# A nanobody against a reverse transcriptase zinc-binding domain-containing protein

## Sequences and site

The target was a reverse transcriptase zinc-binding domain-containing protein, and the sequence used may be only one domain of it. Structures and binding outcomes here were all computed; nothing was measured at the bench.

Target sequence: MYPKMSPICWKCKKKEGTYYHMWWSCPEARKYWLKIKEWLQGITNEQLELEPELFQLGIFKKKYVKSTKYLLLYILTAARIAFAQCWKQPSIPSEKLIIQKVMSCAEMDTLTLSLKDKEASIFYKVWEQWYNWIERR

Starting nanobody: EVQLVESGGGVVQPGGSLRLSCAASGSTRAIIVMAWYRQAPGKQRELVALITFGGRTQSADSVKGRFTISRVNAKDTVYLQMNSLRPEDTALYYCYMARFSGGERLEYWGQGTLVTVSS

Here is the predicted structure of the unmutated complex.
């Protein structure tokens, strides 16, 4: 059986809801990822470009110190999880939901990772940036 | 330079209740977790309950359903509500905090508050 055309996008309600549209090119999806980019720039003090390779796949085109790379990867992963949870909704994830997902990652690591050797050191540098940023918001 | 001050310990009958309080002062930024530990004579210090910055809680199985850890909203104060106390809960109860500073995880302990459960 031939696949039918995708239904209209859940969020913008203007275009076919293809996978690429829903995750990236949809104006509502772009609003979401622009917000995440702004947060990441504030947390890391790095200039980022809004590119699907980084935001969807975690592929770095720029060099970063290791703790910054891990922080970007952790937050972008949490942001993707939050976005997936709102997949069929017309709205993008709230700031509260995104923060909840990042905190869940941080807490899982800080509590279970009681944490071995050099990986623990990098982890402390990674999550200190997040905790400092979330407190000053 | 974080200081933890416990209060609320005392003598209580079996089945009674106590509420422990721990106030943190000083450089209390980037708090990861606050917790209560206890140490009975001749035993190792053990975790009783914890609460994370995000509000998630965990309790030891031996106190689950009887003890509740809580935090005042956005404050550096935690409570341990202890109900249905038993003689085996008799111990020195310590407040604990972990936080980030300078890329490190720093840990702080209070001096402890004594809880005695006896007839």
């Amino acid at each position: 059986m031939y696949p039918k055309m995708s239904p209209i996008c859940w969020k913008c309600k203007k275009k076919e809801g293809t996978y690429y549209h829903m995750w990236w090119s949809c104006p509502e999806a772009r609003k979401y990822w622009l917000k995440i980019k702004e947060w990441l720039q504030g947390i890391t003090n790095e200039q980022l470009e809004l590119e699907p390779e980084l935001f969807q796949l975690g592929i770095f085109k720029k060099k970063y110190v290791k703790s910054t790379k891990y922080l970007l990867l952790y937050i972008l992963t949490a942001a993707r999880i939050a976005f997936a949870q709102c997949w069929k909704q017309p709205s993008i994830p709230s700031e509260k939901l995104i923060i909840q997902k990042v905190m869940s990652c941080a807490e899982m690591d800080t509590l279970t990772l009681s944490l071995k050797d050099k990986e623990a050191s990098i982890f402390y540098k990674v999550w200190e940036q997040w905790y400092n940023w979330i407190e000053r918001r | 330079e974080v200081q933890l001050v416990e209060s609320g310990g005392g003598v209580v009958q079996p089945g009674g209740s106590l509420r422990l309080s721990c106030a943190a002062s000083g450089s209390t930024r980037a708090i990861i977790v606050m917790a209560w530990y206890r140490q009975a004579p001749g035993k190792q210090r053990e975790l009783v309950a914890l609460i994370t910055f995000g509000g998630r809680t965990q309790s030891a199985d031996s106190v689950k359903g009887r003890f509740t850890i809580s935090r005042v909203n956005a404050k550096d104060t935690v409570y341990l509500q202890m109900n249905s106390l038993r003689p085996e809960d008799t111990a020195l109860y310590y407040c604990y905090m972990a936080r980030f500073s300078g890329g490190e995880r720093l840990e702080y302990w209070g001096q402890g508050t004594l809880v005695t459960v006896s007839s």

Both chains are numbered sequentially, not by an antibody scheme. The modelled site lay on target helices, between Met103 and Glu135. It mixed greasy and aromatic residues (Met103, Leu111, Tyr124, Trp127, Tyr131, Ile134) with acids (Glu107, Glu128, Glu135).

In the starting nanobody, CDR2 residues Thr52, Phe53 and Gly54 covered target Glu107 and its surroundings. CDR3 residue Phe100 sat among target Thr110, Tyr124, Trp127, Glu128 and Tyr131, while the backbones of Gly102 and Gly103 hydrogen-bonded to target Glu128. In CDR1, the backbone of Ala30 bonded to target Glu135, and Ile32 lay against target Thr110.

## The CDR2 tip and the centre of CDR3

Now, when it came to p.Phe53Tyr/p.Gly54Ser, binding to the target was predicted to get better. Phe53 had rested on target Met103, Tyr131 and Ile134; Tyr53 kept all three and also reached Glu135. Ser54 kept the backbone hydrogen bond to target Glu107 and added one from its side chain. These extra contacts may have helped, but the two changes were not separated. Both were carried into the working design.

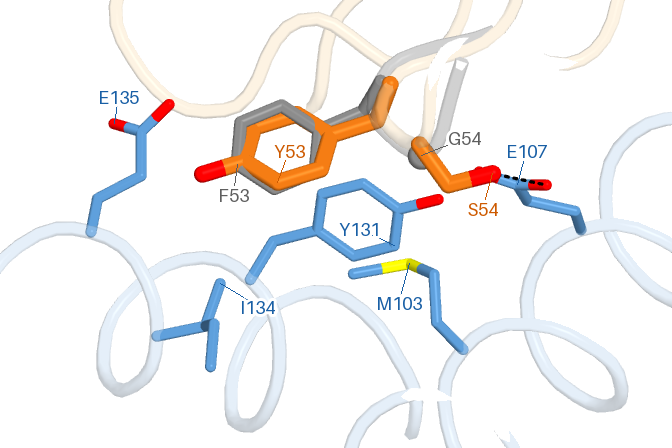
Close-up of p.Phe53Tyr/p.Gly54Ser with target Met103, Glu107, Tyr131, Ile134 and Glu135; the old side chains are gray, the new ones orange and the target's residues blue. Dashes in these pictures mark polar contacts in a single prediction; the discussion ignores those that don't recur across predictions.

As for p.Phe100Leu, the binder was predicted to end up binding better. Leu100 stayed against target Tyr124, Trp127, Glu128 and Tyr131 but gave up the contact with Thr110. The contact list alone does not explain the gain; a smaller side chain that is still greasy may simply have suited this spot. Leu100 joined the working design, in which the Arg105 side chain also hydrogen-bonded to the backbone of target Thr110.

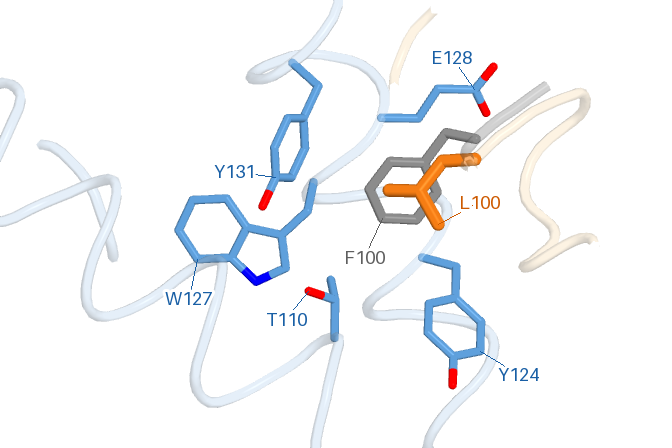
Close-up of p.Phe100Leu with target Thr110, Tyr124, Trp127, Glu128 and Tyr131.

## CDR1 and the CDR3 loop

Model output for p.Ile32Thr/p.Arg105Ser showed badly impaired binding to the target. Thr32 kept target Tyr131 but lost Thr110. Ser105 still touched target Tyr124, without the hydrogen bond Arg105 had made to the Thr110 backbone. The whole pose shifted, and binder Val33 came away from target Leu111. Two shorter side chains probably left less to hold the loops in place, though their shares are unknown. The working design stayed as it was.

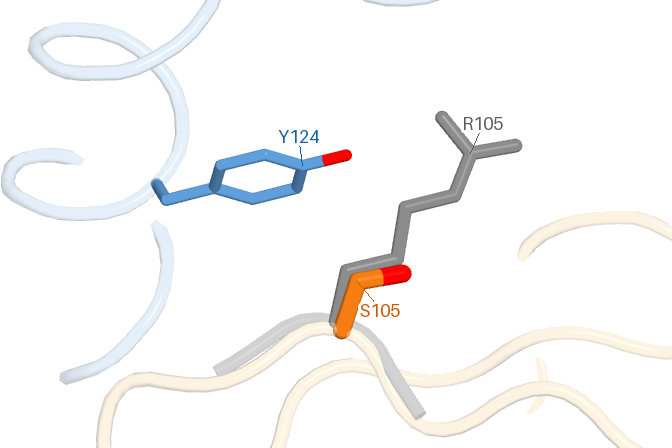
Close-up of p.Arg105Ser beside target Tyr124, with the old binder laid onto the new pose.

Against the working design, p.Leu100Trp/p.Gly102Pro was predicted to leave the binder a far poorer binder. Leu100 had sat among target Tyr124, Trp127, Glu128 and Tyr131, and the Gly102 backbone had bonded to Glu128. For the variant, the model found no placement it could trust, so there were no new contacts to read. A bulky ring and a rigid proline may both have strained the loop. Neither change was kept.

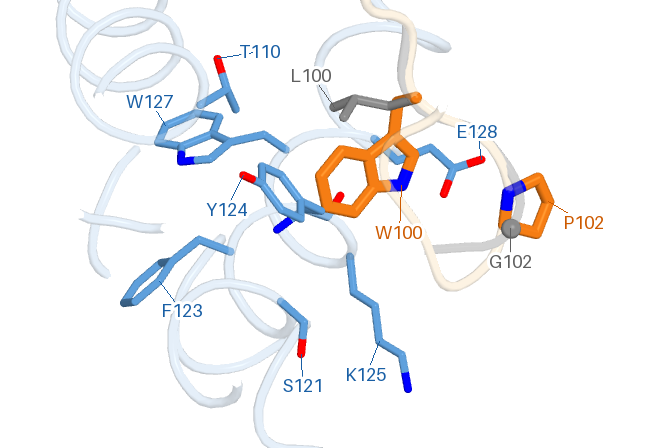
Close-up of p.Leu100Trp/p.Gly102Pro, laid onto the earlier design's pose, with target Thr110, Ser121, Phe123, Tyr124, Lys125, Trp127 and Glu128.

The p.Leu100Lys/p.Gly103Gln variant's engagement with the target was predicted to fade severely. The first change put a charged side chain where a greasy one had faced target Tyr124 and Trp127; the second put a larger residue where Gly103 had offered its backbone to target Glu128. Placement was again unreliable. Charge in a largely aromatic setting is a plausible cause, but the pair cannot be split. The working design was unchanged.

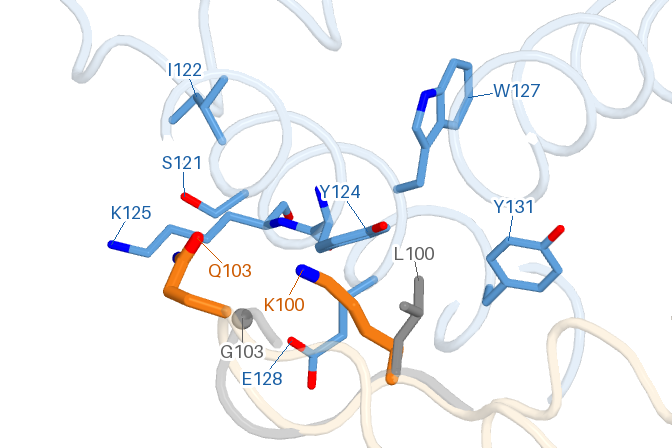
Close-up of p.Leu100Lys/p.Gly103Gln, laid onto the earlier design's pose, with target Ser121, Ile122, Tyr124, Lys125, Trp127, Glu128 and Tyr131.

Now, when it came to p.Ile32Met/p.Arg105Ile, binding to the target was predicted to get far worse. Met32 held on to target Thr110 and Tyr131, as Ile32 had. Ile105 still lay on target Tyr124 but could not replace arginine's hydrogen bond to the Thr110 backbone. Binder Glu107 gained a salt bridge with target Lys118, while Val33 lost Leu111. The missing polar contact at 105 may have contributed. Neither change was adopted.

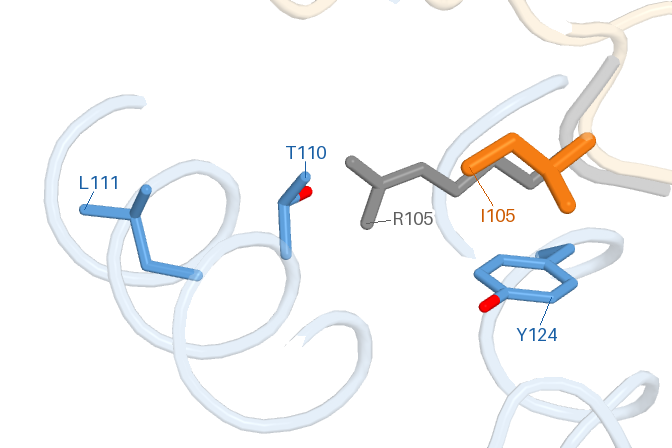
Close-up of p.Arg105Ile with target Thr110, Leu111 and Tyr124.

As for p.Leu100Ser/p.Arg105Tyr, the binder was predicted to end up binding far worse. Serine replaced the greasy side chain facing target Tyr124 and Trp127, and tyrosine replaced the arginine that had bonded to the Thr110 backbone. The model could not place the complex with confidence. Serine's small, polar side chain offers little to an aromatic surface, which may be part of the reason. The working design carried on without either change.

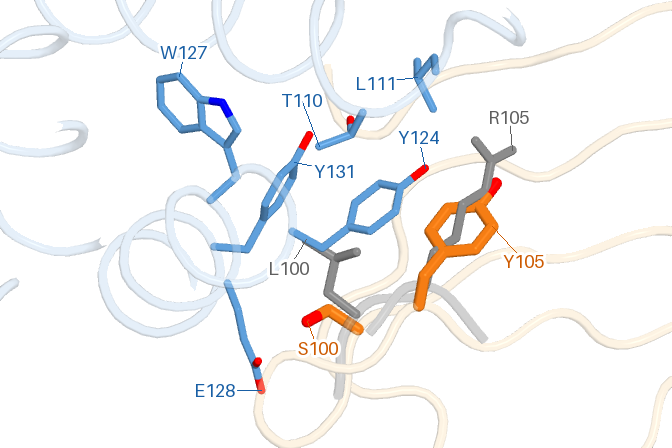
Close-up of p.Leu100Ser/p.Arg105Tyr, laid onto the earlier design's pose, with target Thr110, Leu111, Tyr124, Trp127, Glu128 and Tyr131.

Model output for p.Leu100Phe/p.Glu104Arg showed strongly impaired binding to the target. Phe100 was the starting residue and had been placed there without trouble, so its return alone is unlikely to account for the lack of a dependable pose. That points towards Glu104Arg, or the combination. Yet Glu104 had only grazed target Tyr124 and Glu128, so its contacts do not explain the drop. Both changes were dropped.

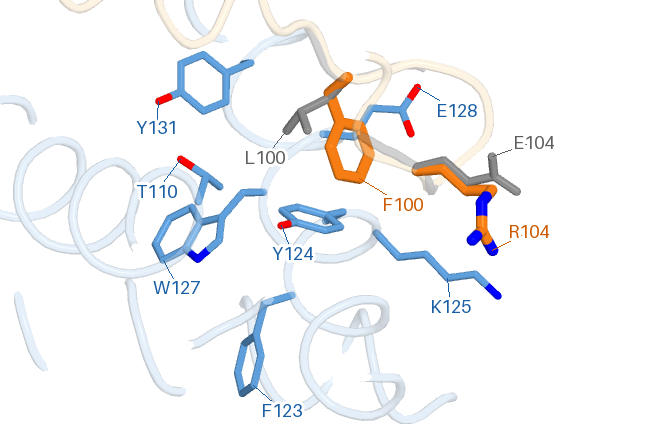
Close-up of p.Leu100Phe/p.Glu104Arg, laid onto the earlier design's pose, with target Thr110, Phe123, Tyr124, Lys125, Trp127, Glu128 and Tyr131.

## The CDR2 tip and the CDR1 edge

Against the working design, p.Tyr53Ala/p.Glu107Asp was predicted to leave the binder about unchanged. Ala53 kept only target Tyr131 of the four residues Tyr53 had covered, though neighbouring Ser54 picked up Met103. Binder residue 107 had no steady target contact before or after. The broad tyrosine contact therefore seems to have been worth less than it looked. The working design kept Tyr53 and Glu107.

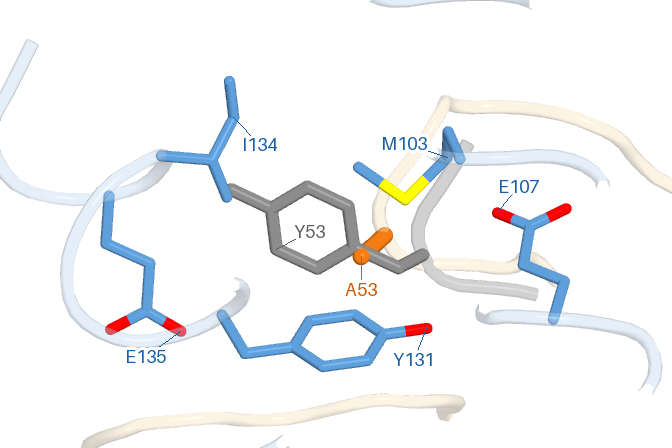
Close-up of p.Tyr53Ala with target Met103, Glu107, Tyr131, Ile134 and Glu135.

The p.Arg29Gln variant's engagement with the target was predicted to remain steady. Arg29, in CDR1, had only brushed target Glu135; Gln29 brushed Asn132 as well. Losing a positive charge near an acid made no clear difference, probably because the contact was so slight. Arg29 stayed.

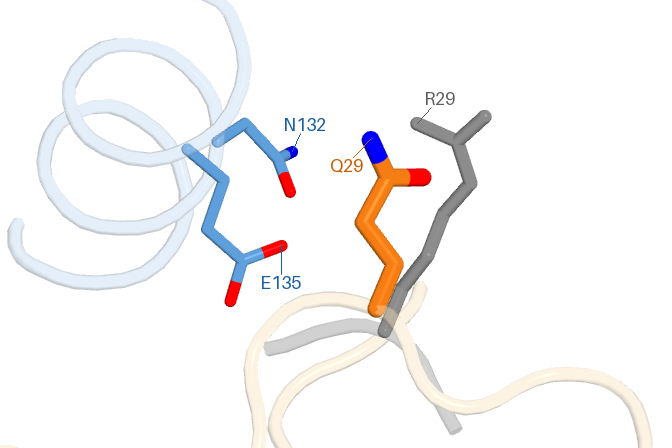
Close-up of p.Arg29Gln with target Asn132 and Glu135.

## CDR3 positions 105 and 101

Now, when it came to p.Arg105Tyr, binding to the target was predicted to get worse. Tyr105 kept target Tyr124 and gained Ser114, but the hydrogen bond to the Thr110 backbone was gone. So was the salt bridge between binder Arg56 and target Glu107. Here the change stood alone, so the loss can be tied to position 105: extra aromatic contact apparently did not make up for the polar ones. Arg105 was retained.

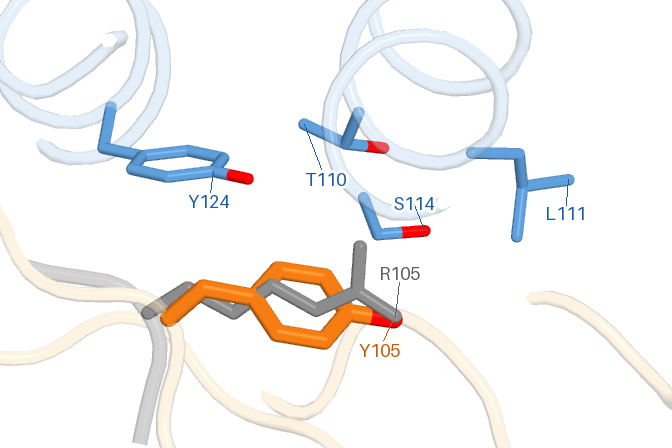
Close-up of p.Arg105Tyr with target Thr110, Leu111, Ser114 and Tyr124.

As for p.Ser101Asn, the binder was predicted to end up binding about as well as before. Both residues made only marginal contact with target Glu128. Swapping one small polar side chain for a slightly larger one changed little there, and Ser101 remained.

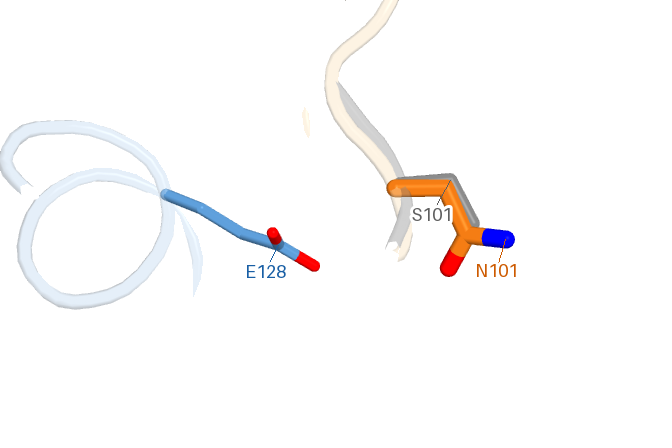
Close-up of p.Ser101Asn with target Glu128.

Model output for p.Ser101Tyr showed essentially unaltered binding to the target. Even a large aromatic side chain found no more than a glancing contact with target Glu128. Position 101 probably faced mostly away from the target. The working design again kept serine.

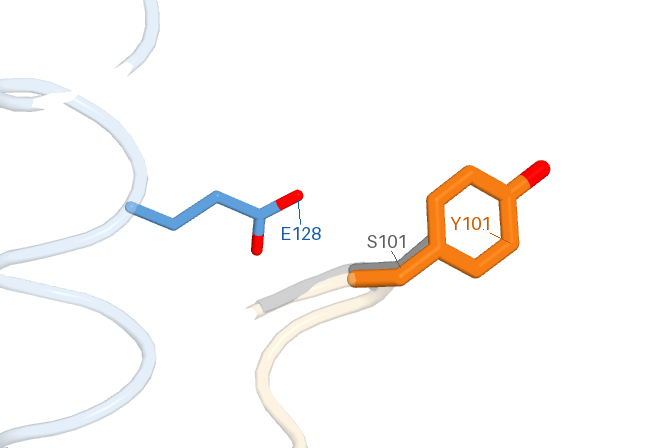
Close-up of p.Ser101Tyr with target Glu128.

## CDR2 and its neighbours in CDR3 and CDR1

Against the working design, p.Thr52Gln was predicted to leave the binder about as good a binder as before. Thr52 had hydrogen-bonded to target Glu107 and touched Leu111. Gln52 bonded to the Glu107 backbone instead and lost Leu111, as did Val33. In return, the Tyr53 backbone bonded to target Glu107 and Arg56 to target Ser104. These gains and losses may have cancelled out. Thr52 stayed.

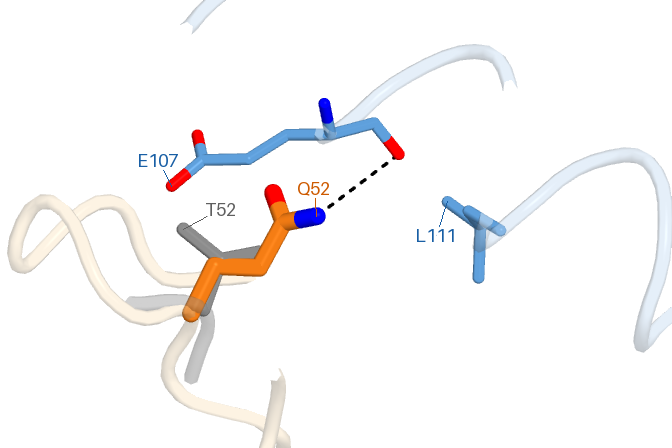
Close-up of p.Thr52Gln with target Glu107 and Leu111.

The p.Tyr53Asn/p.Glu104Pro variant's engagement with the target was predicted to fade sharply, with no pose worth relying on. Tyr53 had covered target Met103, Tyr131, Ile134 and Glu135, but trimming it to alanine had cost little. Suspicion therefore falls more on the rigid proline in CDR3, though no variant tested it alone. Neither change went forward.

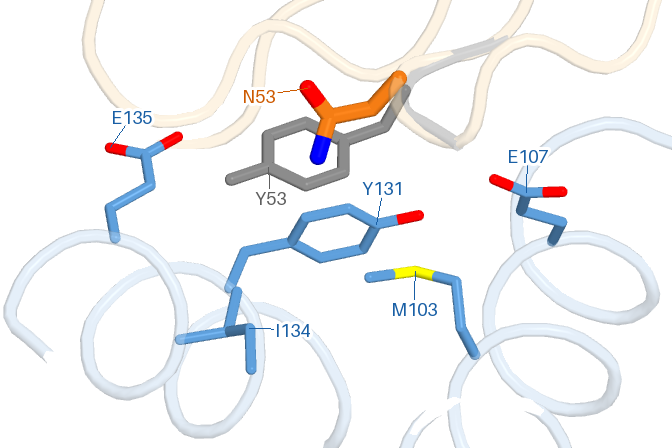
Close-up of p.Tyr53Asn, laid onto the earlier design's pose, with target Met103, Glu107, Tyr131, Ile134 and Glu135.

Now, when it came to p.Arg56Gly/p.Arg105Tyr, binding to the target was predicted to get worse. Gly56 could not form the salt bridge to target Glu107, and Tyr105 again traded the Thr110 backbone bond for contact with Ser114. Tyr105 alone had already brought a loss of this kind, so the pair says little about Arg56 itself. Both arginines were kept.

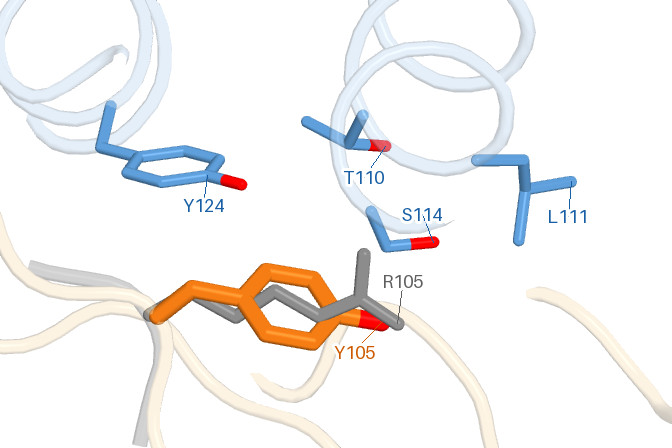
Close-up of p.Arg105Tyr, from the variant that also carried p.Arg56Gly, with target Thr110, Leu111, Ser114 and Tyr124.

As for p.Tyr53Pro/p.Ser54Ala, the binder was predicted to end up binding about as well as before. Pro53 only skimmed target Glu107 and Tyr131, and Ala54 kept the backbone bond to Glu107 but not the side-chain one. Elsewhere, Leu50 met target Leu111, and Arg105 exchanged its Thr110 bond for a salt bridge with Asp117. That new charge pairing may have offset the losses. The working design was not altered.

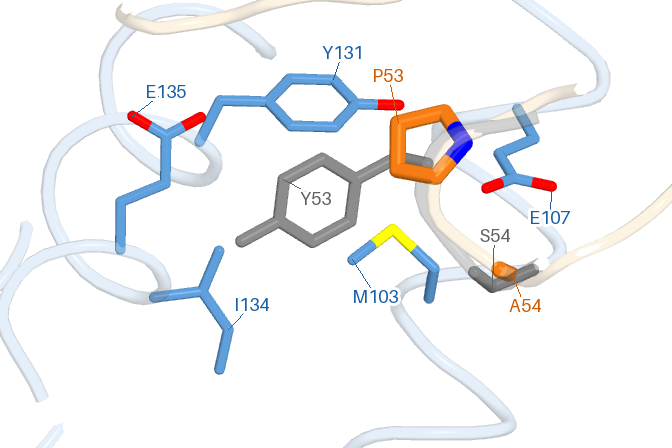
Close-up of p.Tyr53Pro/p.Ser54Ala with target Met103, Glu107, Tyr131, Ile134 and Glu135.

Model output for p.Ala30Glu/p.Arg105Met showed severely impaired binding to the target, and the model could not settle the complex. Glu30 brought a negative charge close to target Glu135, where the Ala30 backbone had bonded; Met105 could not make arginine's polar contact. Either could have hurt, and the pair leaves the question open. Both changes were rejected.

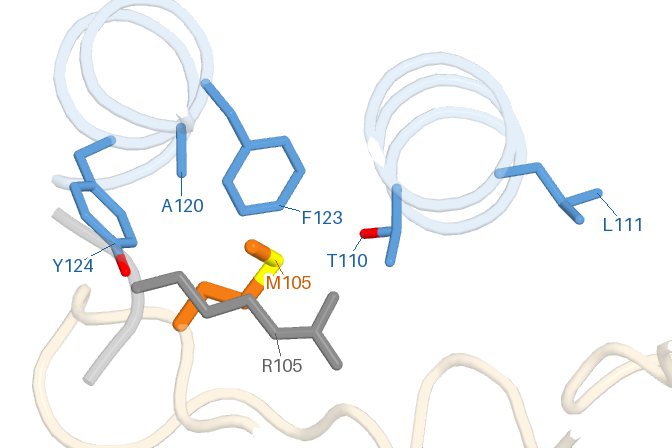
Close-up of p.Arg105Met with target Thr110, Leu111, Ala120, Phe123 and Tyr124.

## The final design

The best design overall carried p.Phe53Tyr/p.Gly54Ser/p.Phe100Leu. It was predicted to bind far better than the starting nanobody, with moderate confidence in the modelled interface.

Final nanobody: EVQLVESGGGVVQPGGSLRLSCAASGSTRAIIVMAWYRQAPGKQRELVALITYSGRTQSADSVKGRFTISRVNAKDTVYLQMNSLRPEDTALYYCYMARLSGGERLEYWGQGTLVTVSS

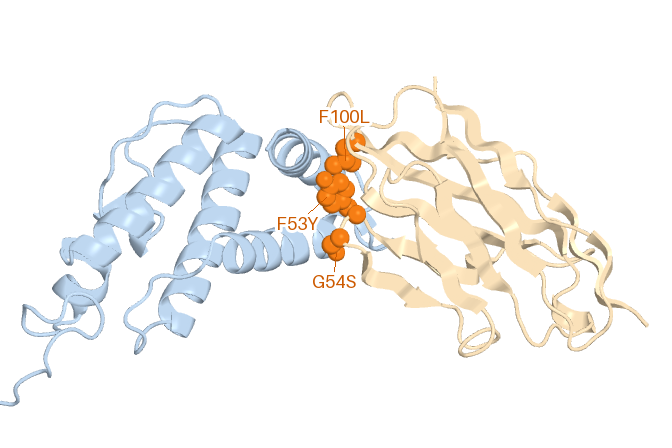
The whole final complex, with the target pale blue, the binder pale orange and the side chains that differ from the start shown as orange spheres.

## What this target wants from a binder

The predictions favor a compact, greasy side chain at binder position 100, facing target Tyr124, Trp127 and Tyr131. Leucine beat phenylalanine there in a direct comparison. Tryptophan, lysine and serine all came with large predicted losses, but always alongside a second change.

Position 105 favors arginine, which can touch target Tyr124 and also make polar or charged contacts. Tyrosine alone was worse; serine, isoleucine and methionine appeared only in pairs that did badly.

Near target Glu107, CDR2 favors polar contacts but allows some freedom in how they are made. Glutamine could stand in for Thr52. Tyr53 and Ser54 arrived with an improvement, yet later pairs that trimmed them held steady, so neither looks indispensable. The value of Arg56's salt bridge remains unsettled.

Other advice is more tentative. It seems prudent to leave Gly102, Gly103 and Glu104 alone, to avoid proline in that stretch, and to keep acids away from target Glu135. Ile32 is also best kept for now, since its replacements were tried only with changes at 105. Positions 29 and 101 tolerated substitution, so they offer room for other goals but little predicted gain in binding.